Scientist: Which surface does this antibody Fv cover? Its target is a dinitrogenase iron-molybdenum cofactor biosynthesis domain-containing protein from Clostridia.

Target: MGCIAVKVAIAKWENSISPLFDVSRELLVAEVERGQAITRRLVRFVEGDWFSRIEQVVNQGVETLICGGISDFYYRHLLARGIRVIPWVTGEVEEVLQAFGQNELSGKKFAMPGSGRWRRRCRGGW

Starting design: VH: QVQLVQSGAEVKKPGSSVKVSCKASGYTFTSHDINWVRQAPGQGLEWMGWIVPRSGSTYYNPKFKGRVTITADKSTSTAYMELSSLRSEDTAVYYCAREGEDFGLGYWGQGTTVTVSS VL: DIVMTQSPDSLAVSLGERATINCRSSQSLQLISGNSGLEWYQQKPGQPPKLLIYKASTRASGVPDRFSGSGSGTDFTLTISSLQAEDVAVYYCFHGLKAPYTFGGGTKVEIK

Predicted structure:
Amino acid sequence: MGCIAVKVAIAKWENSISPLFDVSRELLVAEVERGQAITRRLVRFVEGDWFSRIEQVVNQGVETLICGGISDFYYRHLLARGIRVIPWVTGEVEEVLQAFGQNELSGKKFAMPGSGRWRRRCRGGW
Amino acid sequence: QVQLVQSGAEVKKPGSSVKVSCKASGYTFTSHDINWVRQAPGQGLEWMGWIVPRSGSTYYNPKFKGRVTITADKSTSTAYMELSSLRSEDTAVYYCAREGEDFGLGYWGQGTTVTVSS
Amino acid sequence: DIVMTQSPDSLAVSLGERATINCRSSQSLQLISGNSGLEWYQQKPGQPPKLLIYKASTRASGVPDRFSGSGSGTDFTLTISSLQAEDVAVYYCFHGLKAPYTFGGGTKVEIK
Repeated sequence: MGCIAVKVAIAKWENSISPLFDVSRELLVAEVERGQAITRRLVRFVEGDWFSRIEQVVNQGVETLICGGISDFYYRHLLARGIRVIPWVTGEVEEVLQAFGQNELSGKKFAMPGSGRWRRRCRGGW
Repeated sequence: QVQLVQSGAEVKKPGSSVKVSCKASGYTFTSHDINWVRQAPGQGLEWMGWIVPRSGSTYYNPKFKGRVTITADKSTSTAYMELSSLRSEDTAVYYCAREGEDFGLGYWGQGTTVTVSS
Repeated sequence: DIVMTQSPDSLAVSLGERATINCRSSQSLQLISGNSGLEWYQQKPGQPPKLLIYKASTRASGVPDRFSGSGSGTDFTLTISSLQAEDVAVYYCFHGLKAPYTFGGGTKVEIK
């Protein structure tokens, strides 16, 4: 294809990034092309066990999940299923989505307090 | 209380297939993934793949090049692993294992010996 | 694929003495919390593997205190502080972080 559309999920509460994926009630699922979100849909989690929550994310066909905090259990199982997890993100959902599309999500504006060690390690060179 | 009981030993010829069963009890079958691990005589452990029983979704070790099919039957709480195009190097003990409530494969079947000989 | 390398391949230890087994992963096994997704399994002849340690250092239920795990990132150690006769087994490290999951080659522990 000439343009690469990427599919991303954002764990949210109302207009903000949910503080903890494990109990987030909603995902915004978006396709991003050339830095712009071209589709958006709201997905509400159906109550279930831990594995059910993982499958509900996987079934969206996303390559990336953006969230605030997340437990080791969910992180591991999403990673095992080929989903990249960008954790420790805060802010307004639309601003986060725009920053993701512009490859600007690594900025301090979107970092949860105390997440610097994780971000440095993920960027390499520590 | 959690128990995984596997089908009995099999002797197979090269080129045939084997299907090993793993019947689960003592928990809600759809609540945990089932993994398959094998061990050739005198060798180490080798992960083959896993299944999500609720959805039927599977993830396979590419080493098996599509020869492995893992399925689950929710009505009988039984997972299956089928290995096709058998070769002598597929002679091994095959285990099913369930993840614990946290990390780790906490529950294992007793193992099923599959012998492939001409 | 994440490669798990164990050392030594075999180890002979006197009853009551310390046994030490090393495992190295080709990639970091670090999780979100800073824990590592490394597991240790014990396998006795004719038996399925048994989970001993998960998250590098947490003992599974029913595992004696003489078993301990340590390490983080890529370098891990299983220690048996006072070897008992029933500890004669092969020990495997393992990661279930991302598919394909892989085991180390195993370390056979025997009584000297």

Colleague: A largely helical patch, where Phe51, Tyr75 and Ala80 lie among the charged Asp72, Arg76 and Arg81. All structures and outcomes here are computed predictions, unverified by measurement. H: and L: mark the binder's heavy and light chains, target residues have no prefix, and numbering runs sequentially along each chain.

Scientist: How does a mutant with L:Gln30 to Trp and L:Asn35 to Lys fare?

Colleague: In CDR-L1, the glutamine hydrogen-bonds to Arg121 and the asparagine grazes Asp72. The mutant outperforms the start in silico, so both swaps stay. The tryptophan lies against Arg121 and Cys122, while the lysine finds no lasting partner. Broader packing may help, though neither swap is isolated.

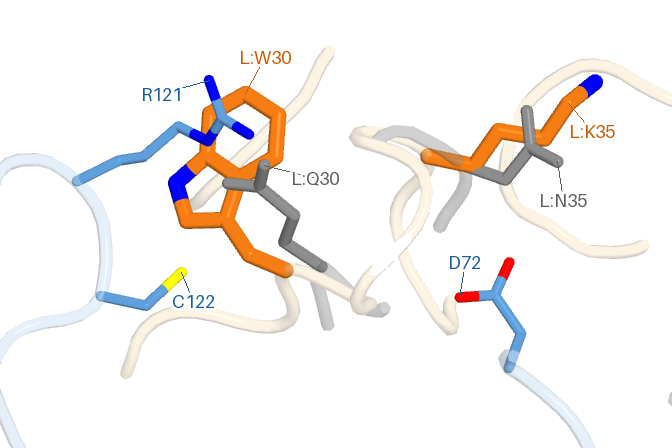
L:Gln30 to Trp and L:Asn35 to Lys, with old side chains gray, new ones orange, and the target's Asp72, Arg121 and Cys122 blue. Only one of the repeated predictions is pictured each time, with dashes for its possible hydrogen bonds; some don't hold up in repeat predictions, and the text doesn't count them.

Scientist: What about H:Phe103 to Glu with L:Gly34 to Asp?

Colleague: The CDR-H3 phenylalanine rests on Asp72, Phe73 and Arg76; the glycine brushes Arg121. The pair is predicted to weaken binding greatly. No reliable pose emerges, but losing a ring and adding acids near Asp72 could be costly.

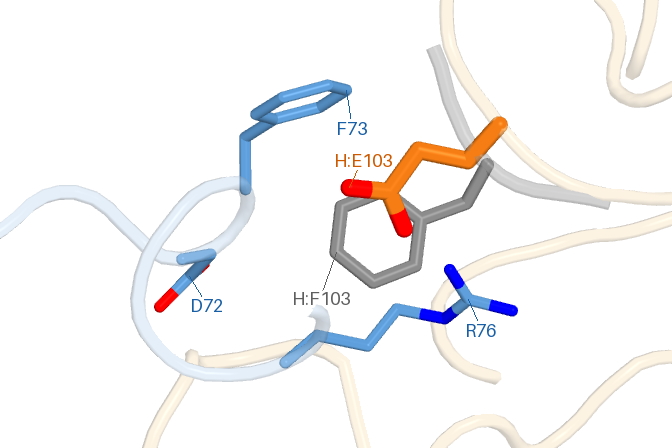
H:Phe103 to Glu, overlaid on the earlier pose beside Asp72, Phe73 and Arg76.

Scientist: And H:Ser55 to Glu with L:Ile32 to Leu?

Colleague: The CDR-H2 serine hydrogen-bonds to Glu55. The isoleucine contacts Ile70, Tyr75, Pro87, Trp88 and Trp118, and its backbone bonds to Asp72. This mutant underperforms badly in silico. Leucine loses Ile70 and Trp88, and the new glutamate sits against the like-charged Glu55 with no compensating salt bridge. Either could be responsible.

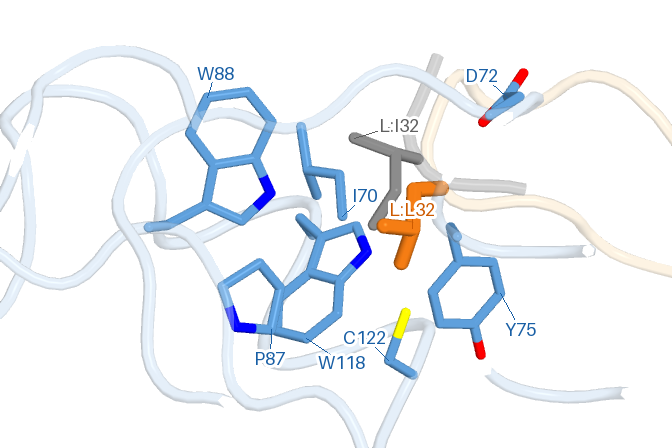
L:Ile32 to Leu among Ile70, Asp72, Tyr75 and Trp88.

Scientist: Suppose we pair H:Ser55 to Thr with L:Leu31 to Ser?

Colleague: That changes the serine bonded to Glu55 and a leucine lying on Asp72 and Tyr75. It is expected to hurt severely. The binder's placement becomes uncertain, perhaps because serine is too small to cover Tyr75.

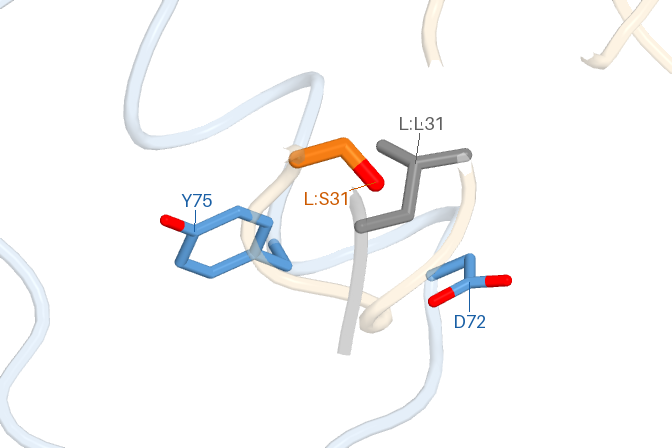
L:Leu31 to Ser, superimposed on the earlier pose with Asp72 and Tyr75.

Scientist: What comes of L:Ile32 to Tyr, L:Gly96 to Gln and L:Leu97 to Phe?

Colleague: The isoleucine occupies the hydrophobic patch around Tyr75. In CDR-L3, the glycine's backbone bonds to Arg76, and the leucine touches Arg76 and Leu79. The trio is predicted to be very harmful. With three larger side chains, crowding is plausible, but there is no dependable structure to show it.

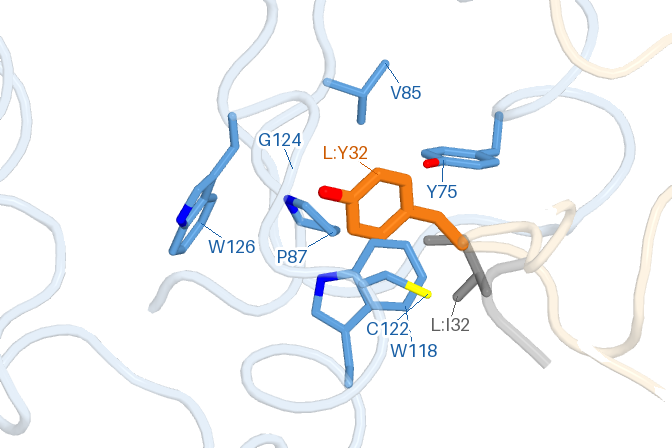
L:Ile32 to Tyr, placed on the earlier pose near Tyr75, Pro87 and Trp118.

Scientist: How about H:Ser31 to Glu and H:Val52 to Glu?

Colleague: The serine only skims Asp49 and Phe51, and the valine Glu55 and Arg81. Predicted binding weakens sharply. No convincing pose results; repulsion from Asp49 and Glu55 is one possibility.

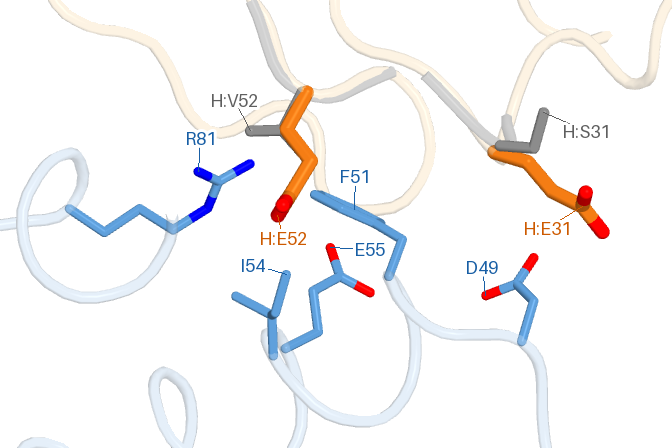
H:Val52 to Glu and H:Ser31 to Glu on the earlier pose, with Asp49, Phe51, Glu55 and Arg81.

Scientist: And H:Ser55 to Glu, L:Trp30 to Gln and L:Gly96 to Glu together?

Colleague: The serine bonds to Glu55, the tryptophan covers Arg121 and Cys122, and the glycine bonds to Arg76. In silico, this mutant greatly underperforms the best design so far. Its geometry is too uncertain to single out a cause.

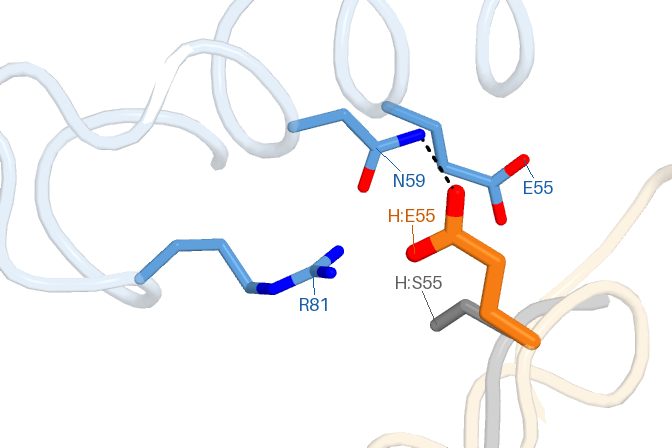
H:Ser55 to Glu near Glu55, Asn59 and Arg81.

Scientist: What does H:Asp33 to Phe do alone?

Colleague: This CDR-H1 aspartate forms a salt bridge with Arg81. Replacing it is predicted to strengthen binding, and the swap carries forward. The ring settles against His77 and Arg81, suggesting that packing on their flat side chains is worth more here than a charge pair, which must shed water to form.

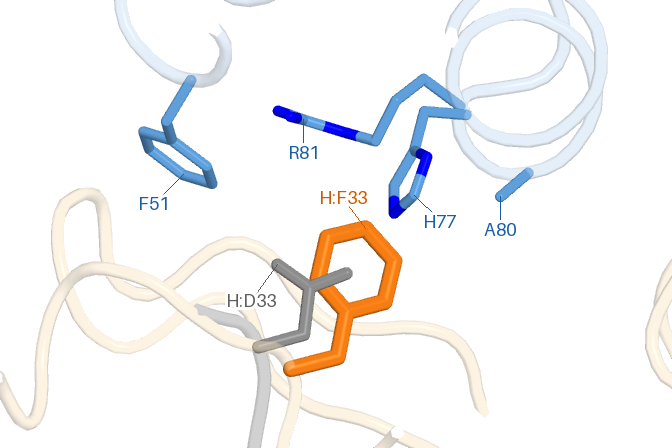
H:Asp33 to Phe with Phe51, His77, Ala80 and Arg81.

Scientist: What about H:Ser55 to Asp with L:Ile32 to Pro?

Colleague: The serine now just grazes Glu55 and Arg81, while the isoleucine still fills its hydrophobic patch and bonds to Asp72. The pair is expected to help and is kept. The aspartate bridges to Arg81, perhaps offsetting its closeness to Glu55, which now pairs with H:Arg54. Proline gives up the backbone bond to Asp72 but makes one to Trp88, and nestles against Ile70, Asp72 and Tyr75. The credit can't be divided.

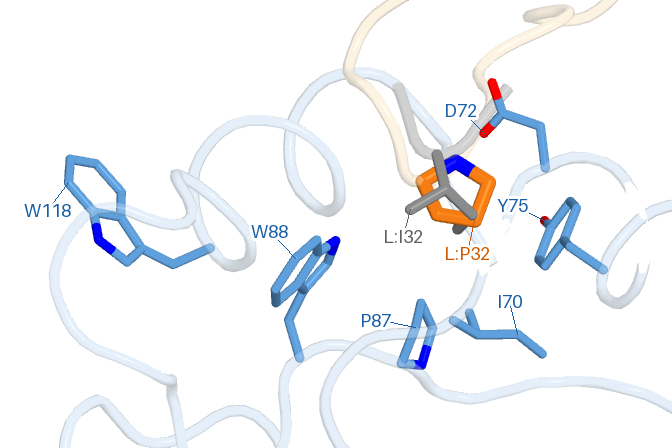
L:Ile32 to Pro beside Ile70, Asp72, Tyr75 and Trp88.

Scientist: Then L:Trp30 to Gln with L:Pro32 to Ser?

Colleague: The tryptophan now leans on Pro87, Trp88 and Arg120, and the proline sits as just described. These swaps are predicted to be harmful. Glutamine merely brushes Tyr75, while serine hydrogen-bonds to Ile70, Asp72 and Trp88. Extra polar bonds apparently don't repay the lost packing.

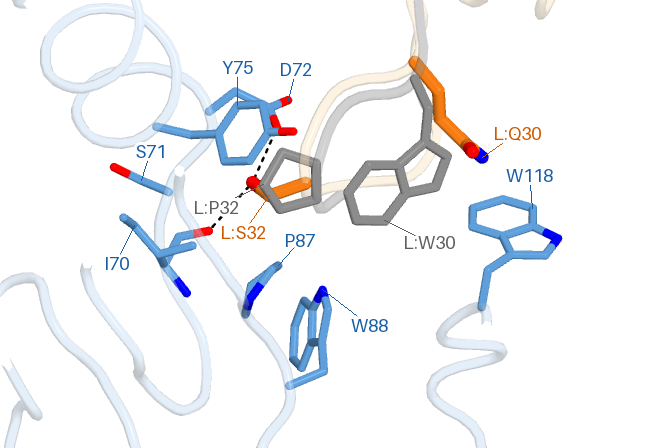
L:Pro32 to Ser and L:Trp30 to Gln, with Ile70, Asp72, Tyr75 and Trp88.

Scientist: And L:Trp30 to Leu by itself?

Colleague: That takes the ring off Pro87, Trp88 and Arg120. It is predicted to be harmless but no improvement, so tryptophan stays. Leucine meets Trp118, Arg121 and Cys122 instead, possibly an even trade.

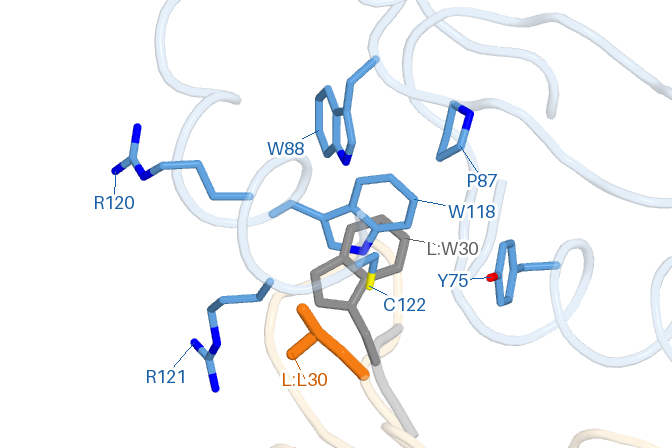
L:Trp30 to Leu amid Pro87, Trp88, Trp118, Arg120, Arg121 and Cys122.

Scientist: How do H:Ser31 to Asn and L:Gly34 to Leu fare?

Colleague: The serine lightly touches the target's Trp50, and the glycine has no persistent contact. The mutant underperforms by a wide margin in silico and has no trustworthy pose. The contacts don't explain this, though the loop might need glycine's backbone freedom.

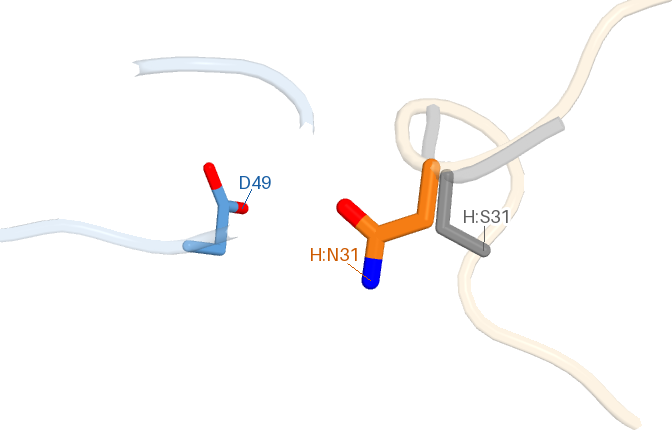
H:Ser31 to Asn, overlaid on the earlier pose near Asp49.

Scientist: What happens with L:Leu31 to Phe?

Colleague: The leucine rests on Asp72 and Tyr75. This swap is expected to hurt. Phenylalanine keeps both contacts and adds Arg76, but neighbouring L:Trp30 loses Pro87 and Trp88, so the larger ring may displace the loop.

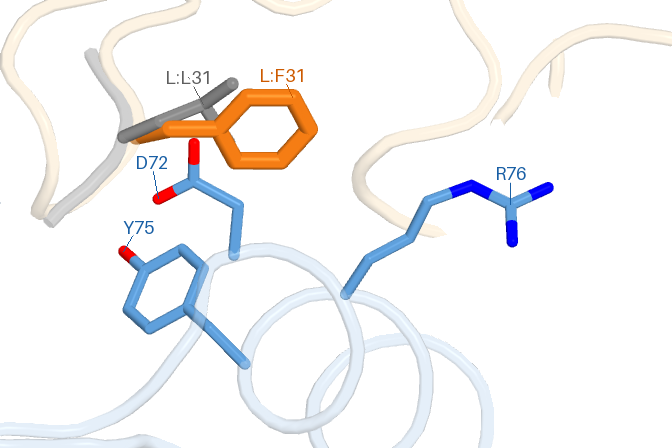
L:Leu31 to Phe against Asp72, Tyr75 and Arg76.

Scientist: Suppose we combine H:Trp50 to Phe, L:Trp30 to Leu and L:Lys98 to Val?

Colleague: H:Trp50 touches Ala80, L:Trp30 covers Pro87, Trp88 and Arg120, and the lysine has no stable partner. The combination is predicted to be helpful and becomes the best design so far. Phenylalanine retains Ala80, leucine skims Tyr75, valine grazes Leu79, and H:Val52 gains packing against Arg81. Other contacts disappear, including the H:Arg54 bridge to Glu55, so the source of the gain is unclear.

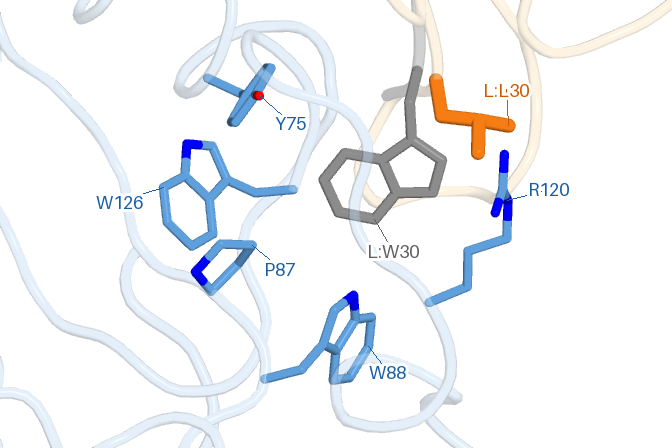
L:Trp30 to Leu with Tyr75, Pro87, Trp88 and Arg120.

Scientist: What about H:Asp55 to Asn, H:Tyr59 to Leu and L:Ser33 to Trp?

Colleague: The aspartate and tyrosine both hold Arg81, and the serine bonds to Asp72 through backbone and side chain. Binding is predicted to weaken drastically, with no well-defined pose. Disturbing polar contacts at both sites is a plausible cause.

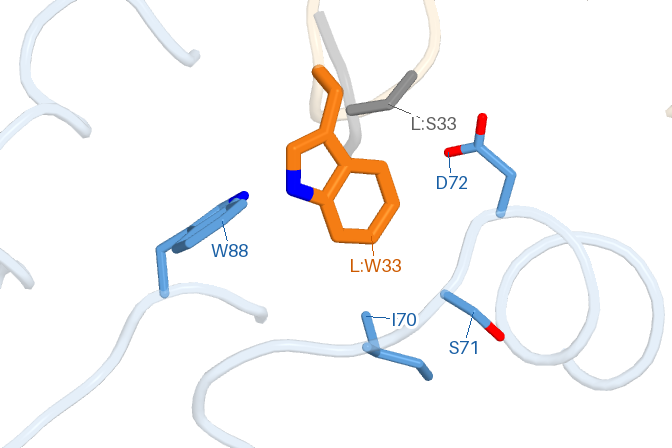
L:Ser33 to Trp beside Ile70, Ser71, Asp72 and Trp88.

Scientist: And L:Lys55 to Ile, L:Gly96 to Ser and L:Leu97 to Phe?

Colleague: The CDR-L2 lysine forms a salt bridge with Asp72. The glycine now only brushes Arg76, and the leucine Leu79 and Ala80. This mutant underperforms in silico. Phenylalanine gains packing on Tyr75 and Leu79, and serine still skims Arg76, but isoleucine loses hold of the target. The missing bridge may outweigh the added packing.

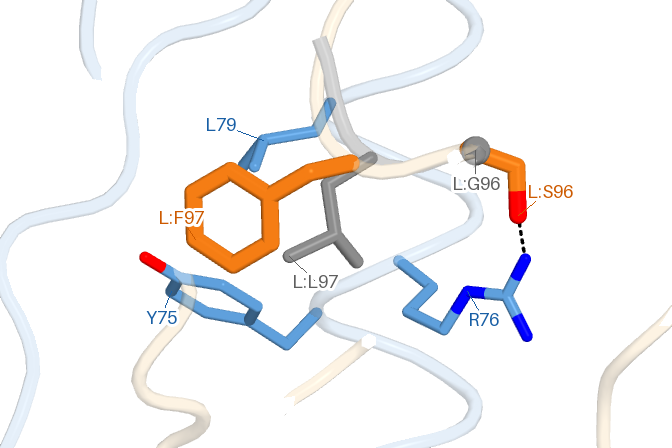
L:Leu97 to Phe and L:Gly96 to Ser near Tyr75, Arg76 and Leu79.

Scientist: Which design is best overall?

Colleague: The one carrying H:Phe33, H:Phe50, H:Asp55, L:Leu30, L:Pro32, L:Lys35 and L:Val98. It far outperforms the start in silico, with a confidently modelled interface.

Its sequence: VH: QVQLVQSGAEVKKPGSSVKVSCKASGYTFTSHFINWVRQAPGQGLEWMGFIVPRDGSTYYNPKFKGRVTITADKSTSTAYMELSSLRSEDTAVYYCAREGEDFGLGYWGQGTTVTVSS VL: DIVMTQSPDSLAVSLGERATINCRSSQSLLLPSGKSGLEWYQQKPGQPPKLLIYKASTRASGVPDRFSGSGSGTDFTLTISSLQAEDVAVYYCFHGLVAPYTFGGGTKVEIK

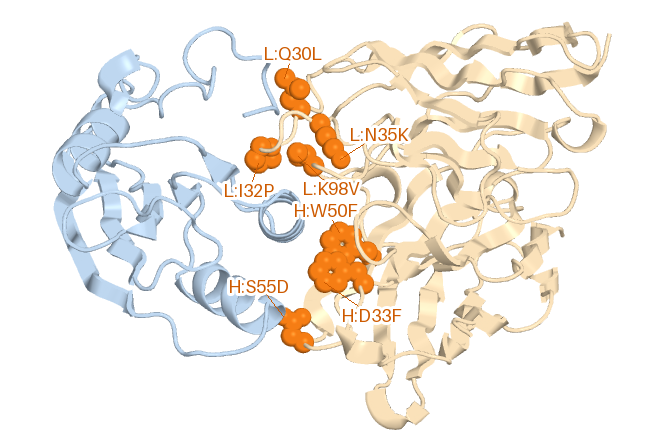
The whole final complex, with the target pale blue, the binder pale orange and side chains that differ from the start as orange spheres.

Scientist: So what does this target want from a binder?

Colleague: The predictions favor polar partners for its charges: L:Ser33 and L:Lys55 for Asp72, H:Glu99 for Arg76, H:Arg54 for Asp49, and H:Asp55, H:Ser57 and H:Tyr59 for Arg81. Around these they favor fitted nonpolar side chains, with H:Phe33 on His77, H:Phe50 on Ala80, H:Phe103 on Asp72 and Arg76, and L:Leu31 and L:Pro32 on Tyr75. Either L:Trp30 or L:Leu30 serves.

They argue against enlarging L:Leu31 to phenylalanine. More tentatively, since those swaps come in groups, they disfavor shrinking it, replacing L:Gly34 or L:Gly96, stripping partners from Asp72, and adding acids near the target's own without a positive partner in reach.